# A Nanobody Against a Bacterial Cupin Domain Protein

The starting design was a nanobody (VHH) modelled against a helix and nearby loops of a bacterial cupin domain protein. All structures and binding outcomes described here were computed, not measured.

Target sequence: MRRIITGHNSEGKSVITIDGPPARTLGEDAGGLFEIWNTDGSGFDTSSREDRADIDVILSPVKGGTKFRYFQINPIPDGIPDEVIRAATAEAFEKMGAAHHQIDTSRNATMHETHTIDYIILLKGDVTLILDEEEVRLEPHDVVVQRGTNHAWVNNGTDPAILIAVLIDSELV

Starting nanobody: QLQLVESGGGLVQAGGSMRLSCAASRNPDLLYMGWHRQAPGKQRELVAKIFDGKTSYADSVKGRFTISRDNTKNTVYLQMNSLKVEDTAVYYCAAVKRGSLPYYWGQGTQVTVSS

In silico complex, binder last:
Amino acid sequence: MRRIITGHNSEGKSVITIDGPPARTLGEDAGGLFEIWNTDGSGFDTSSREDRADIDVILSPVKGGTKFRYFQINPIPDGIPDEVIRAATAEAFEKMGAAHHQIDTSRNATMHETHTIDYIILLKGDVTLILDEEEVRLEPHDVVVQRGTNHAWVNNGTDPAILIAVLIDSELV
Amino acid sequence: QLQLVESGGGLVQAGGSMRLSCAASRNPDLLYMGWHRQAPGKQRELVAKIFDGKTSYADSVKGRFTISRDNTKNTVYLQMNSLKVEDTAVYYCAAVKRGSLPYYWGQGTQVTVSS
């Protein structure tokens, strides 16, 4: 995965400030997050070469902020006990500062919710989106708008699935 | 990347014994190590596991099979005694790392129990 971040030079001309891999990754051996950019709602100096995504990986954006990332969903093969999947999932959510985002996992071990509007595109793979009362199977290039809903992603295939997401901190009423 | 390699399978007569080995290519902090098996035309099933330091077994193998781990060799063993024809299957090792979403499987080793 390659990211291109643009900005301005000292003469105010448009330039590339970063050309390279994601700033940080978490959990890439088993799937994971590949961080592209963050905003925090403050002003941004576009002449700075600062990489705002080069920070500890946290699932949710700060208040007033956004997060832009790829995320990978690996297949979970049959036969691994549910209690093991739940324990591993809980540990992974804790590492990304998101243990409190797991509210109701009765339908799937990876169910979680954030106080965000999420724009999500399936780039590669065969994925089912699970909600509390419904599920829908996606095809590549399908788009999802998550409006703070409890959900899980399930890979129906044998290869990694890749999604891209923008999480937007939001006041949900 | 963590890789798992099974060994020790083969042909054995009913009533015999066999020990399977599962070697990990690295020494990761593992939450789970388990042995699964798949007989022809059947779904893969759990046989024995070590989960957060505790062992457990499927009812069909309890008292005959023993799972153990050698942390110095990053290897998990399945000792199989009093083997039966119905134990014939491909045996797979599986592991889950702490703090990551799970998935590491070996390629499997064939166990064939003849009468």
């Amino acid at each position: 995965m390659r990211r291109i971040i643009t900005g301005h030079n000292s003469e105010g001309k448009s330039v590339i400030t970063i050309d390279g891999p994601p700033a940080r990754t978490l959990g890439e051996d088993a799937g994971g997050l590949f961080e592209i950019w963050n905003t925090d709602g403050s002003g941004f100096d576009t002449s700075s070469r600062e990489d705002r995504a080069d920070i500890d990986v946290i699932l949710s954006p700060v208040k007033g902020g956004t997060k832009f990332r790829y995320f990978q969903i690996n297949p979970i093969p049959d036969g691994i006990p549910d209690e093991v999947i739940r324990a591993a999932t809980a540990e992974a959510f804790e590492k990304m500062g998101a243990a409190h985002h797991q509210i109701d996992t009765s339908r799937n071990a990876t169910m979680h919710e954030t106080h965000t509007i999420d724009y999500i595109i399936l780039l590669k793979g065969d994925v089912t989106l699970i909600l509390d009362e419904e599920e829908v199977r996606l095809e590549p290039h399908d788009v999802v708008v998550q409006r703070g809903t409890n959900h899980a992603w399930v890979n129906n295939g044998t290869d990694p699935a890749i999604l891209i997401a923008v999480l937007i901190d939001s006041e949900l009423v | 990347q963590l890789q798992l390699v099974e060994s020790g399978g083969g042909l054995v007569q009913a009533g015999g014994s066999m020990r399977l080995s599962c070697a990990a290519s690295r020494n990761p902090d593992l939450l789970y190590m388990g042995w699964h098996r798949q007989a022809p035309g059947k779904q893969r099933e759990l046989v024995a596991k070590i989960f957060d330091g505790k062992t457990s077994y499927a009812d069909s193998v309890k008292g005959r099979f023993t799972i153990s781990r050698d942390n110095t060799k990053n290897t998990v063993y399945l000792q199989m005694n009093s083997l039966k024809v119905e134990d014939t299957a491909v045996y797979y090792c599986a592991a889950v790392k702490r703090g990551s979403l799970p998935y590491y499987w070996g390629q499997g080793t064939q166990v064939t129990v003849s009468s």

Numbering is sequential along each chain and follows no antibody scheme. The binder's Leu31, Tyr32, Phe51, Val96 and Leu101 covered a largely nonpolar helix face running from target Val84 to Ala92, while its Tyr103 and Trp105 met the preceding loop. Binder Lys49, Lys97 and Arg98 formed salt bridges with target Glu83, Asp29 and Glu91, respectively.

## The loop leading into the helix

Round 1 introduced p.Tyr103Ile in CDR3, where the tyrosine had rested on target Pro77. Predicted affinity rose, and the variant became the best design so far, the basis for subsequent changes. Ile103 reached both Pro77 and Ile80, while binder Arg98 lost its packing against target Glu91 but kept the salt bridge. The large ring may have been an awkward fit beside this loop.

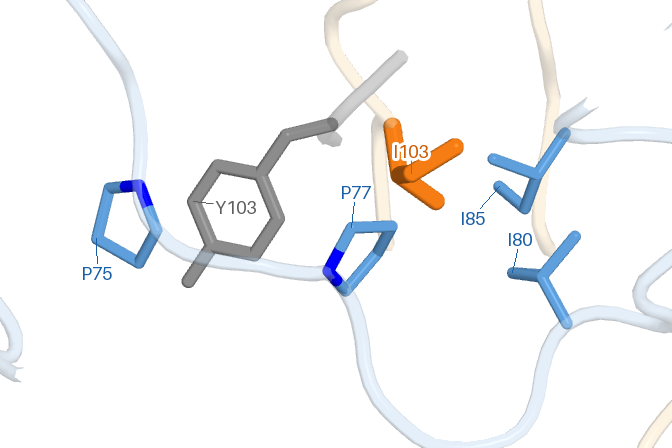
The change p.Tyr103Ile, with the old side chain in gray, the new one in orange, and target Pro75, Pro77, Ile80 and Ile85 in blue. Only one of the repeated predictions is pictured each time, with dashes for its possible hydrogen bonds; the discussion ignores those that don't recur across predictions.

In round 2, p.Ala94Phe enlarged a CDR3 residue that had only grazed target Ile80. The calculation strongly disfavored it, and alanine stayed. No reliable pose emerged, possibly because a phenyl ring needed more room than the site offered.

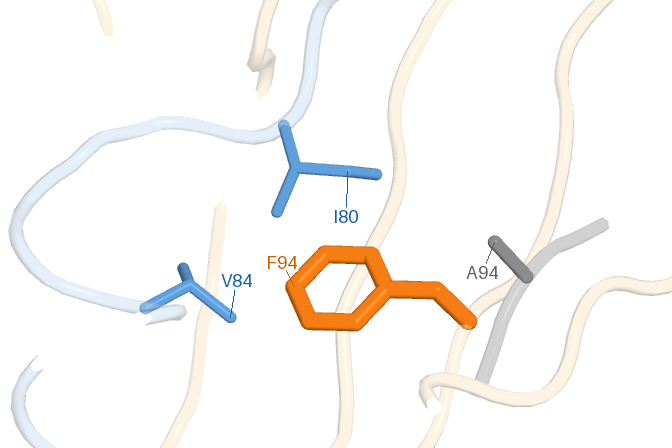
The change p.Ala94Phe beside target Ile80 and Val84.

Round 3 tested p.Tyr32Asn in CDR1, replacing a ring that lay against target Ile80, Pro81 and Val84. The variant ranked far lower and was dropped. Its placement was uncertain, but a short, polar amide would probably cover this nonpolar patch poorly.

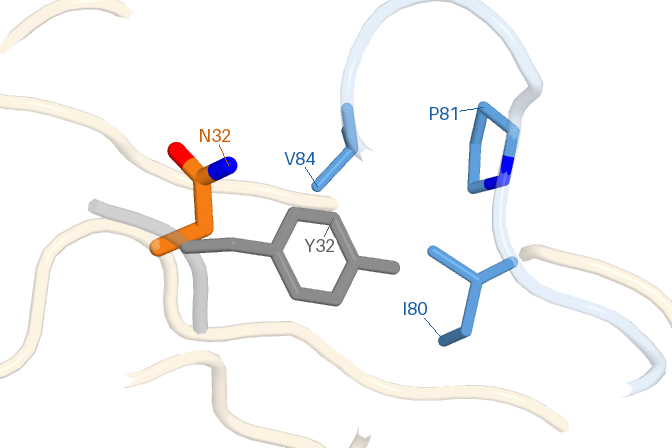
The change p.Tyr32Asn, overlaid on the earlier pose, with target Ile80, Pro81 and Val84.

With p.Ile103Lys, round 4 put a charge where isoleucine had contacted target Pro77 and Ile80. The ranking hardly moved, so Ile103 remained. Lysine only brushed target residues 28–31, Asn74, Pro75 and Pro77; binder Trp105 gained packing on Pro77, and binder Pro102 lost its packing on Ala30. These shifts may have balanced out, suggesting that close packing by residue 103 was not essential.

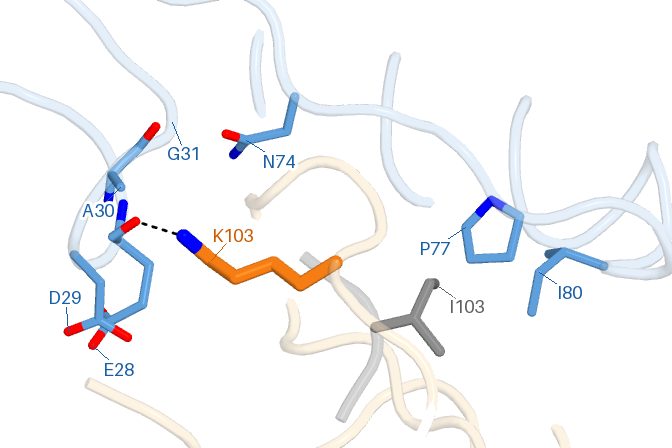
The change p.Ile103Lys among target residues including Glu28, Asp29, Pro77 and Ile80.

## The helix face and its surroundings

Round 5 reversed a CDR2 charge with p.Lys54Glu, at a position lacking any consistent target contact. Predicted affinity was essentially unchanged, and lysine was retained. Glutamate likewise made no lasting contact, which probably explained the tolerance, although binder Tyr104 gained a hydrogen bond to target Asp29.

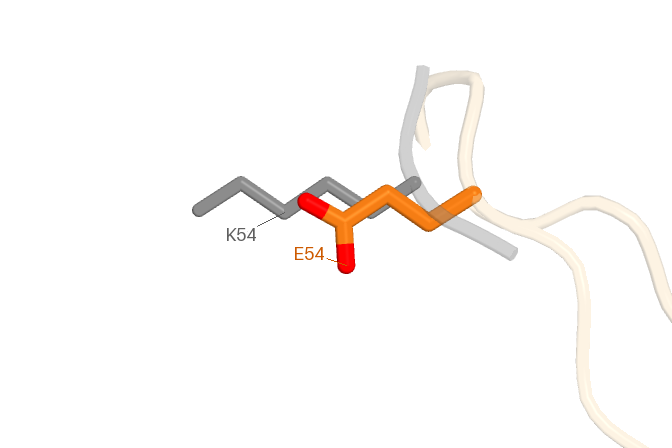
The change p.Lys54Glu, with no target residue near enough to be drawn.

Round 6 brought p.Tyr32Ile to the tyrosine covering target Ile80, Pro81 and Val84. It scored far below the best design so far and was set aside, with no dependable pose. Taken with the asparagine result, this suggested a need for the ring's reach and flat surface, beyond hydrophobicity alone.

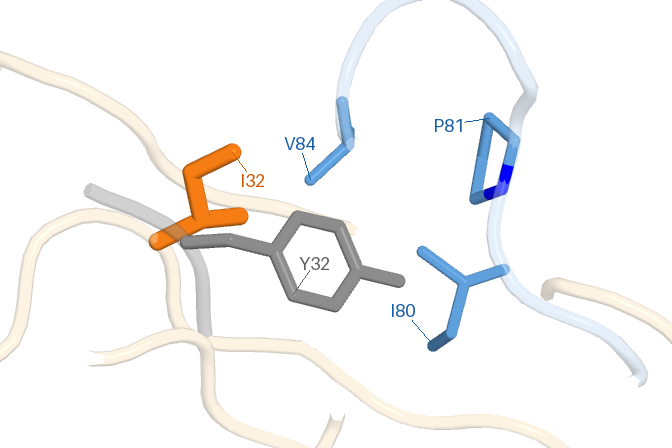
The change p.Tyr32Ile, superimposed on the earlier pose, near target Ile80, Pro81 and Val84.

In round 7, p.Arg98Asn replaced the CDR3 arginine that formed a salt bridge with target Glu91. The change was predicted to destabilize the complex greatly and was not kept. The binding geometry was unresolved, but a short, neutral side chain presumably forfeited the ion pair.

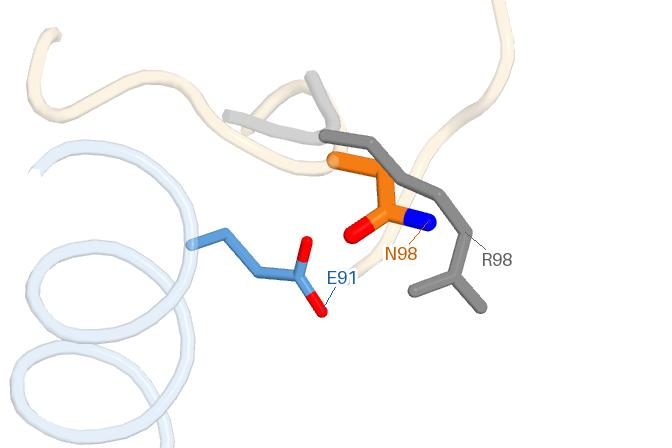
The change p.Arg98Asn opposite target Glu91.

Round 8 made p.Leu31Tyr in CDR1, where leucine sat on target Ala87 and Ala88. Predicted affinity fell sharply, so leucine stayed. The variant could not be placed with confidence. The shallow surface formed by two alanines may have suited a compact aliphatic group better than a long phenolic one.

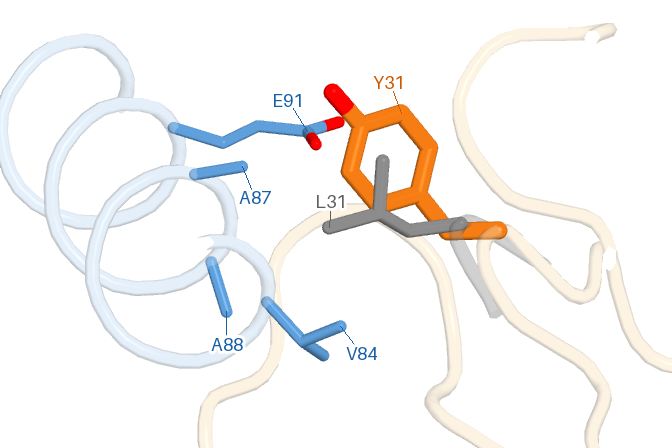
The change p.Leu31Tyr facing target Val84, Ala87, Ala88 and Glu91.

The change in round 9, p.Val96Tyr, affected a CDR3 valine in light contact with target Val84 and Ala88. It ranked much lower, gave no trustworthy pose and was discarded. As at binder position 94, light contact apparently did not mean that there was space for a ring.

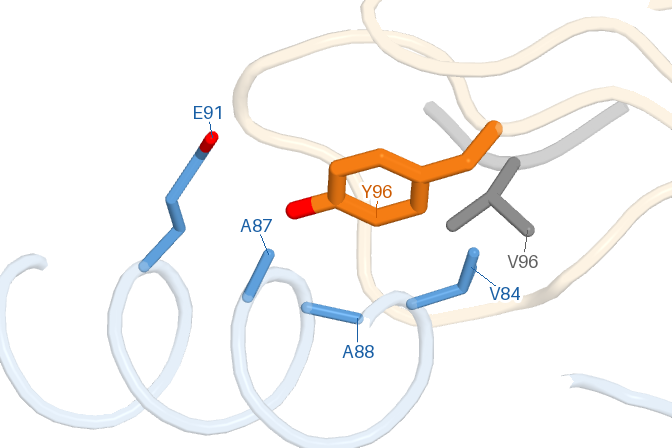
The change p.Val96Tyr alongside target Val84, Ala87, Ala88 and Glu91.

Round 10 shortened a CDR3 side chain through p.Leu101Ser, where leucine had leaned on target Ala88 and Thr89. The variant scored about level with the best design so far and was not adopted. Serine merely skimmed Ala88, while binder Tyr104 gained a hydrogen bond to target Asp29. Perhaps the leucine's packing contributed little, or the new bond offset its loss.

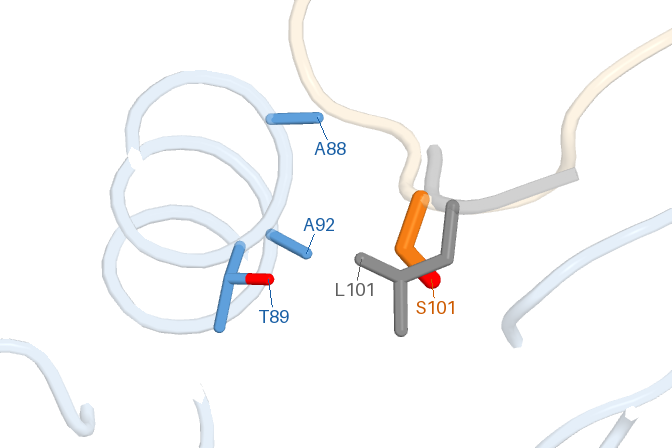
The change p.Leu101Ser near target Ala88, Thr89 and Ala92.

## Nonpolar contacts along the loop and helix

In round 11, p.Ile103Met exchanged the branched side chain against target Pro77 and Ile80 for an unbranched one. It was heavily disfavored by the calculation, and isoleucine was kept. No credible pose was obtained. Since the similarly flexible lysine had been tolerated, the contacts left this result unexplained.

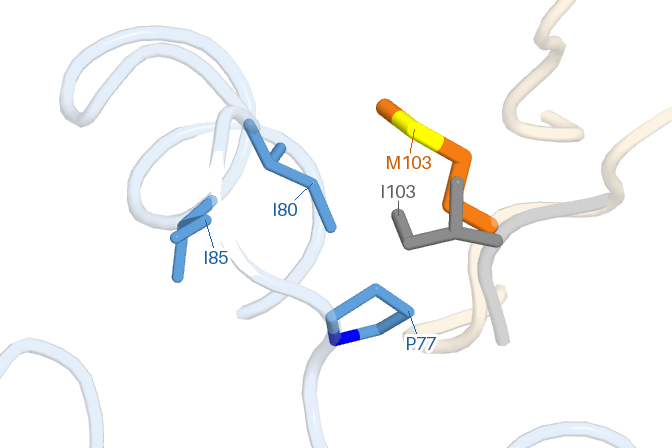
The change p.Ile103Met with target Pro77, Ile80 and Ile85.

Round 12 applied p.Phe51Arg to the CDR2 ring lying across target Glu83, Val84 and Ala87. Predicted affinity dropped steeply, and the change was rejected. The modelled arrangement was unreliable, but any attraction to Glu83 seemingly failed to repay the loss of aromatic packing.

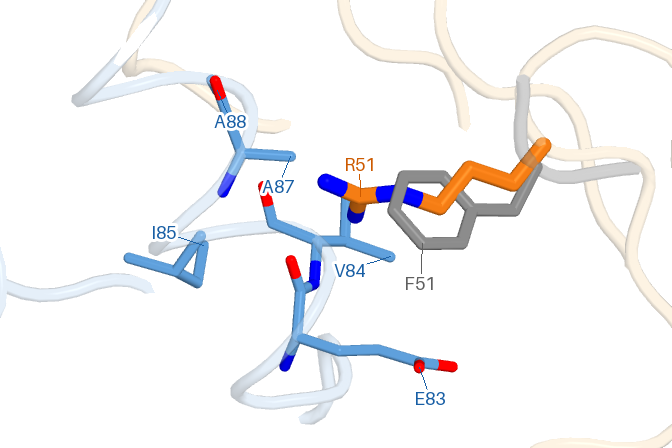
The change p.Phe51Arg, laid onto the earlier pose, with target Glu83, Val84, Ile85, Ala87 and Ala88.

Round 13 tried p.Leu101Ile, an isomer of the leucine touching target Ala88 and Thr89. The calculation had no clear preference, so leucine remained. Isoleucine packed farther along the helix, on Thr89 and Ala92. Like the serine result, this pointed to a permissive position.

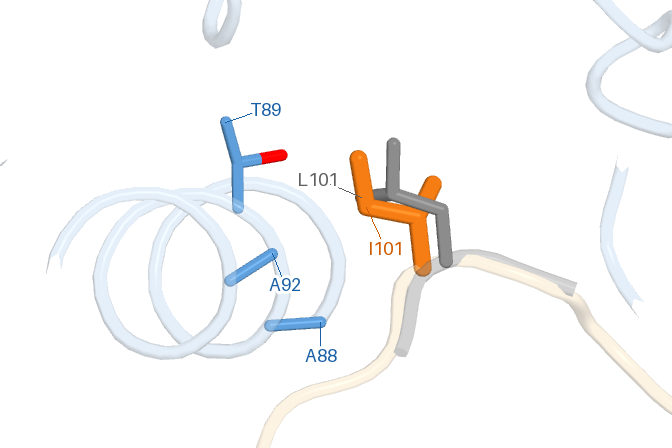
The change p.Leu101Ile beside target Ala88, Thr89 and Ala92.

In round 14, p.Leu31Arg replaced the leucine over target Ala87 and Ala88 with a long cation. The variant scored far below the best design so far and went no further. It had no well-defined pose. Arginine, like tyrosine, was probably too large or too polar for the alanine patch.

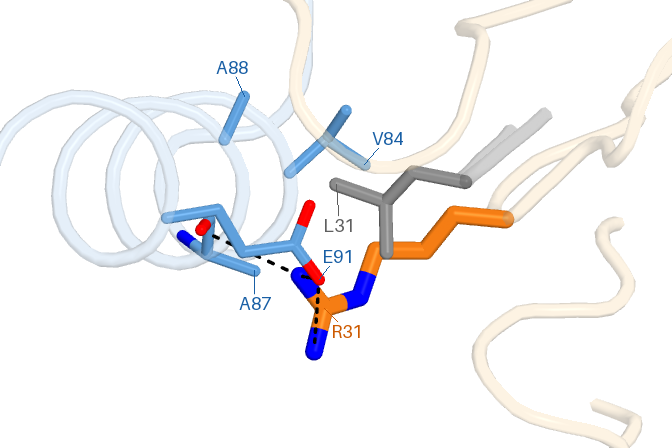
The change p.Leu31Arg facing target Val84, Ala87, Ala88 and Glu91.

## CDR3 and the acidic rim

Round 15 examined p.Arg98Lys, which preserved the positive charge at the salt bridge to target Glu91. It ranked far lower, and arginine was retained. With no secure pose to inspect, the likely inference was that arginine's reach or its forked hydrogen-bonding group mattered in addition to charge.

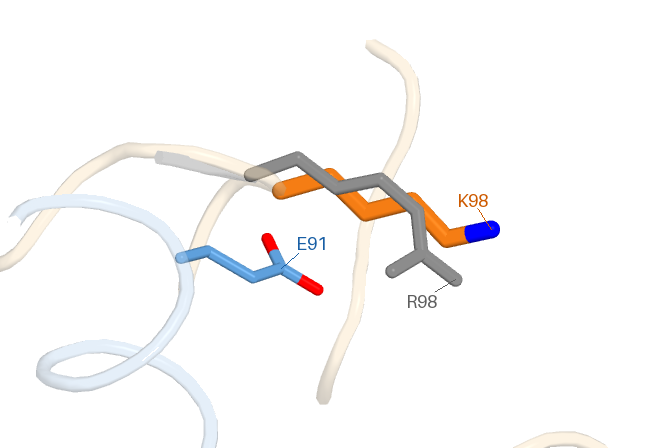
The change p.Arg98Lys next to target Glu91.

Round 16 introduced p.Pro102Ala at a CDR3 proline that had rested against target Ala30. Predicted affinity rose greatly, and this variant became the best design so far. Ala102 contacted both Asp29 and Ala30, while binder Leu101 gained packing on target Ile85 and binder Trp105 on target Pro77. Releasing proline's backbone constraint may have let the loop settle more closely.

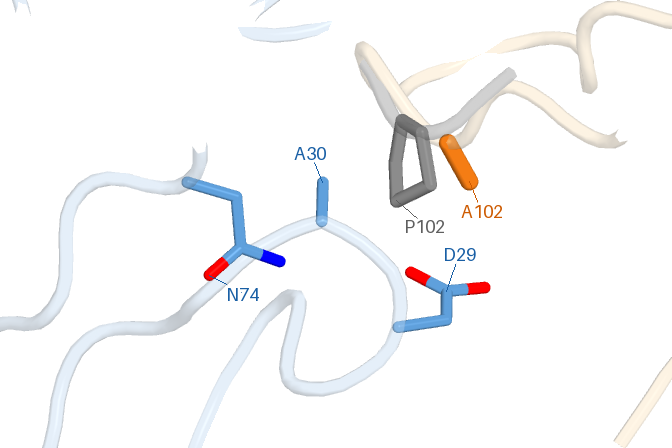
The change p.Pro102Ala with target Asp29, Ala30 and Asn74.

In round 17, p.Arg98Tyr replaced an arginine that now both packed against target Glu91 and paired with its charge. The calculation strongly disfavored the change, and it was not carried forward. Tyrosine kept the packing but lost the salt bridge, while binder Ile103 gained contact with target Ile76. Packing apparently could not replace the guanidinium–carboxylate interaction.

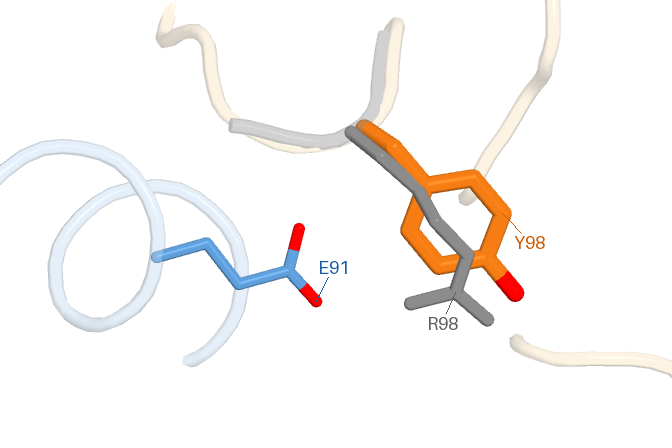
The change p.Arg98Tyr opposite target Glu91.

## The interface as a whole

The best design overall combined p.Tyr103Ile and p.Pro102Ala. It ranked far above the start, and its interface was predicted with confidence.

Final nanobody: QLQLVESGGGLVQAGGSMRLSCAASRNPDLLYMGWHRQAPGKQRELVAKIFDGKTSYADSVKGRFTISRDNTKNTVYLQMNSLKVEDTAVYYCAAVKRGSLAIYWGQGTQVTVSS

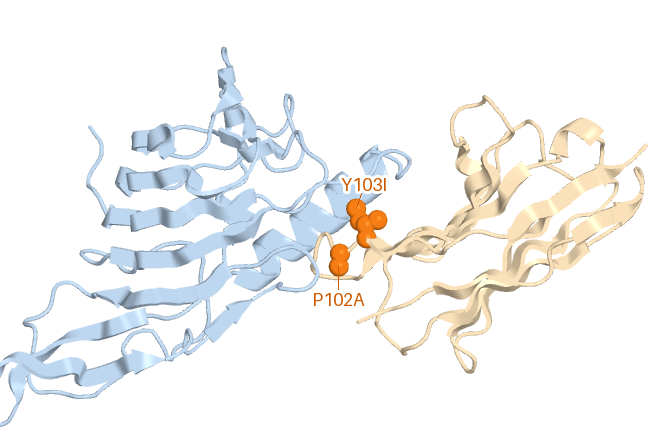
The final complex, with the target in pale blue, the binder in pale orange, and side chains differing from the start as orange spheres.

The predictions favored a binder with closely fitted nonpolar contacts flanked by positive charges. Compact Leu31 suited the target's paired alanines, and aromatic Tyr32 and Phe51 suited the surface around target Val84. Arginine at binder position 98 outranked every alternative tried opposite Glu91. The binder's Lys49 and Lys97 salt bridges, Gly99 backbone hydrogen bond and Trp105 packing were also present, but were never varied.

Within CDR3, the calculation preferred alanine to proline at 102 and isoleucine to tyrosine at 103, where lysine did about as well as isoleucine. Binder positions 54 and 101 tolerated the changes tried. The predictions argued against aromatic bulk at 94 or 96, larger and more polar residues at 31, loss of the rings at 32 or 51, methionine at 103, and replacement of Arg98 even by lysine.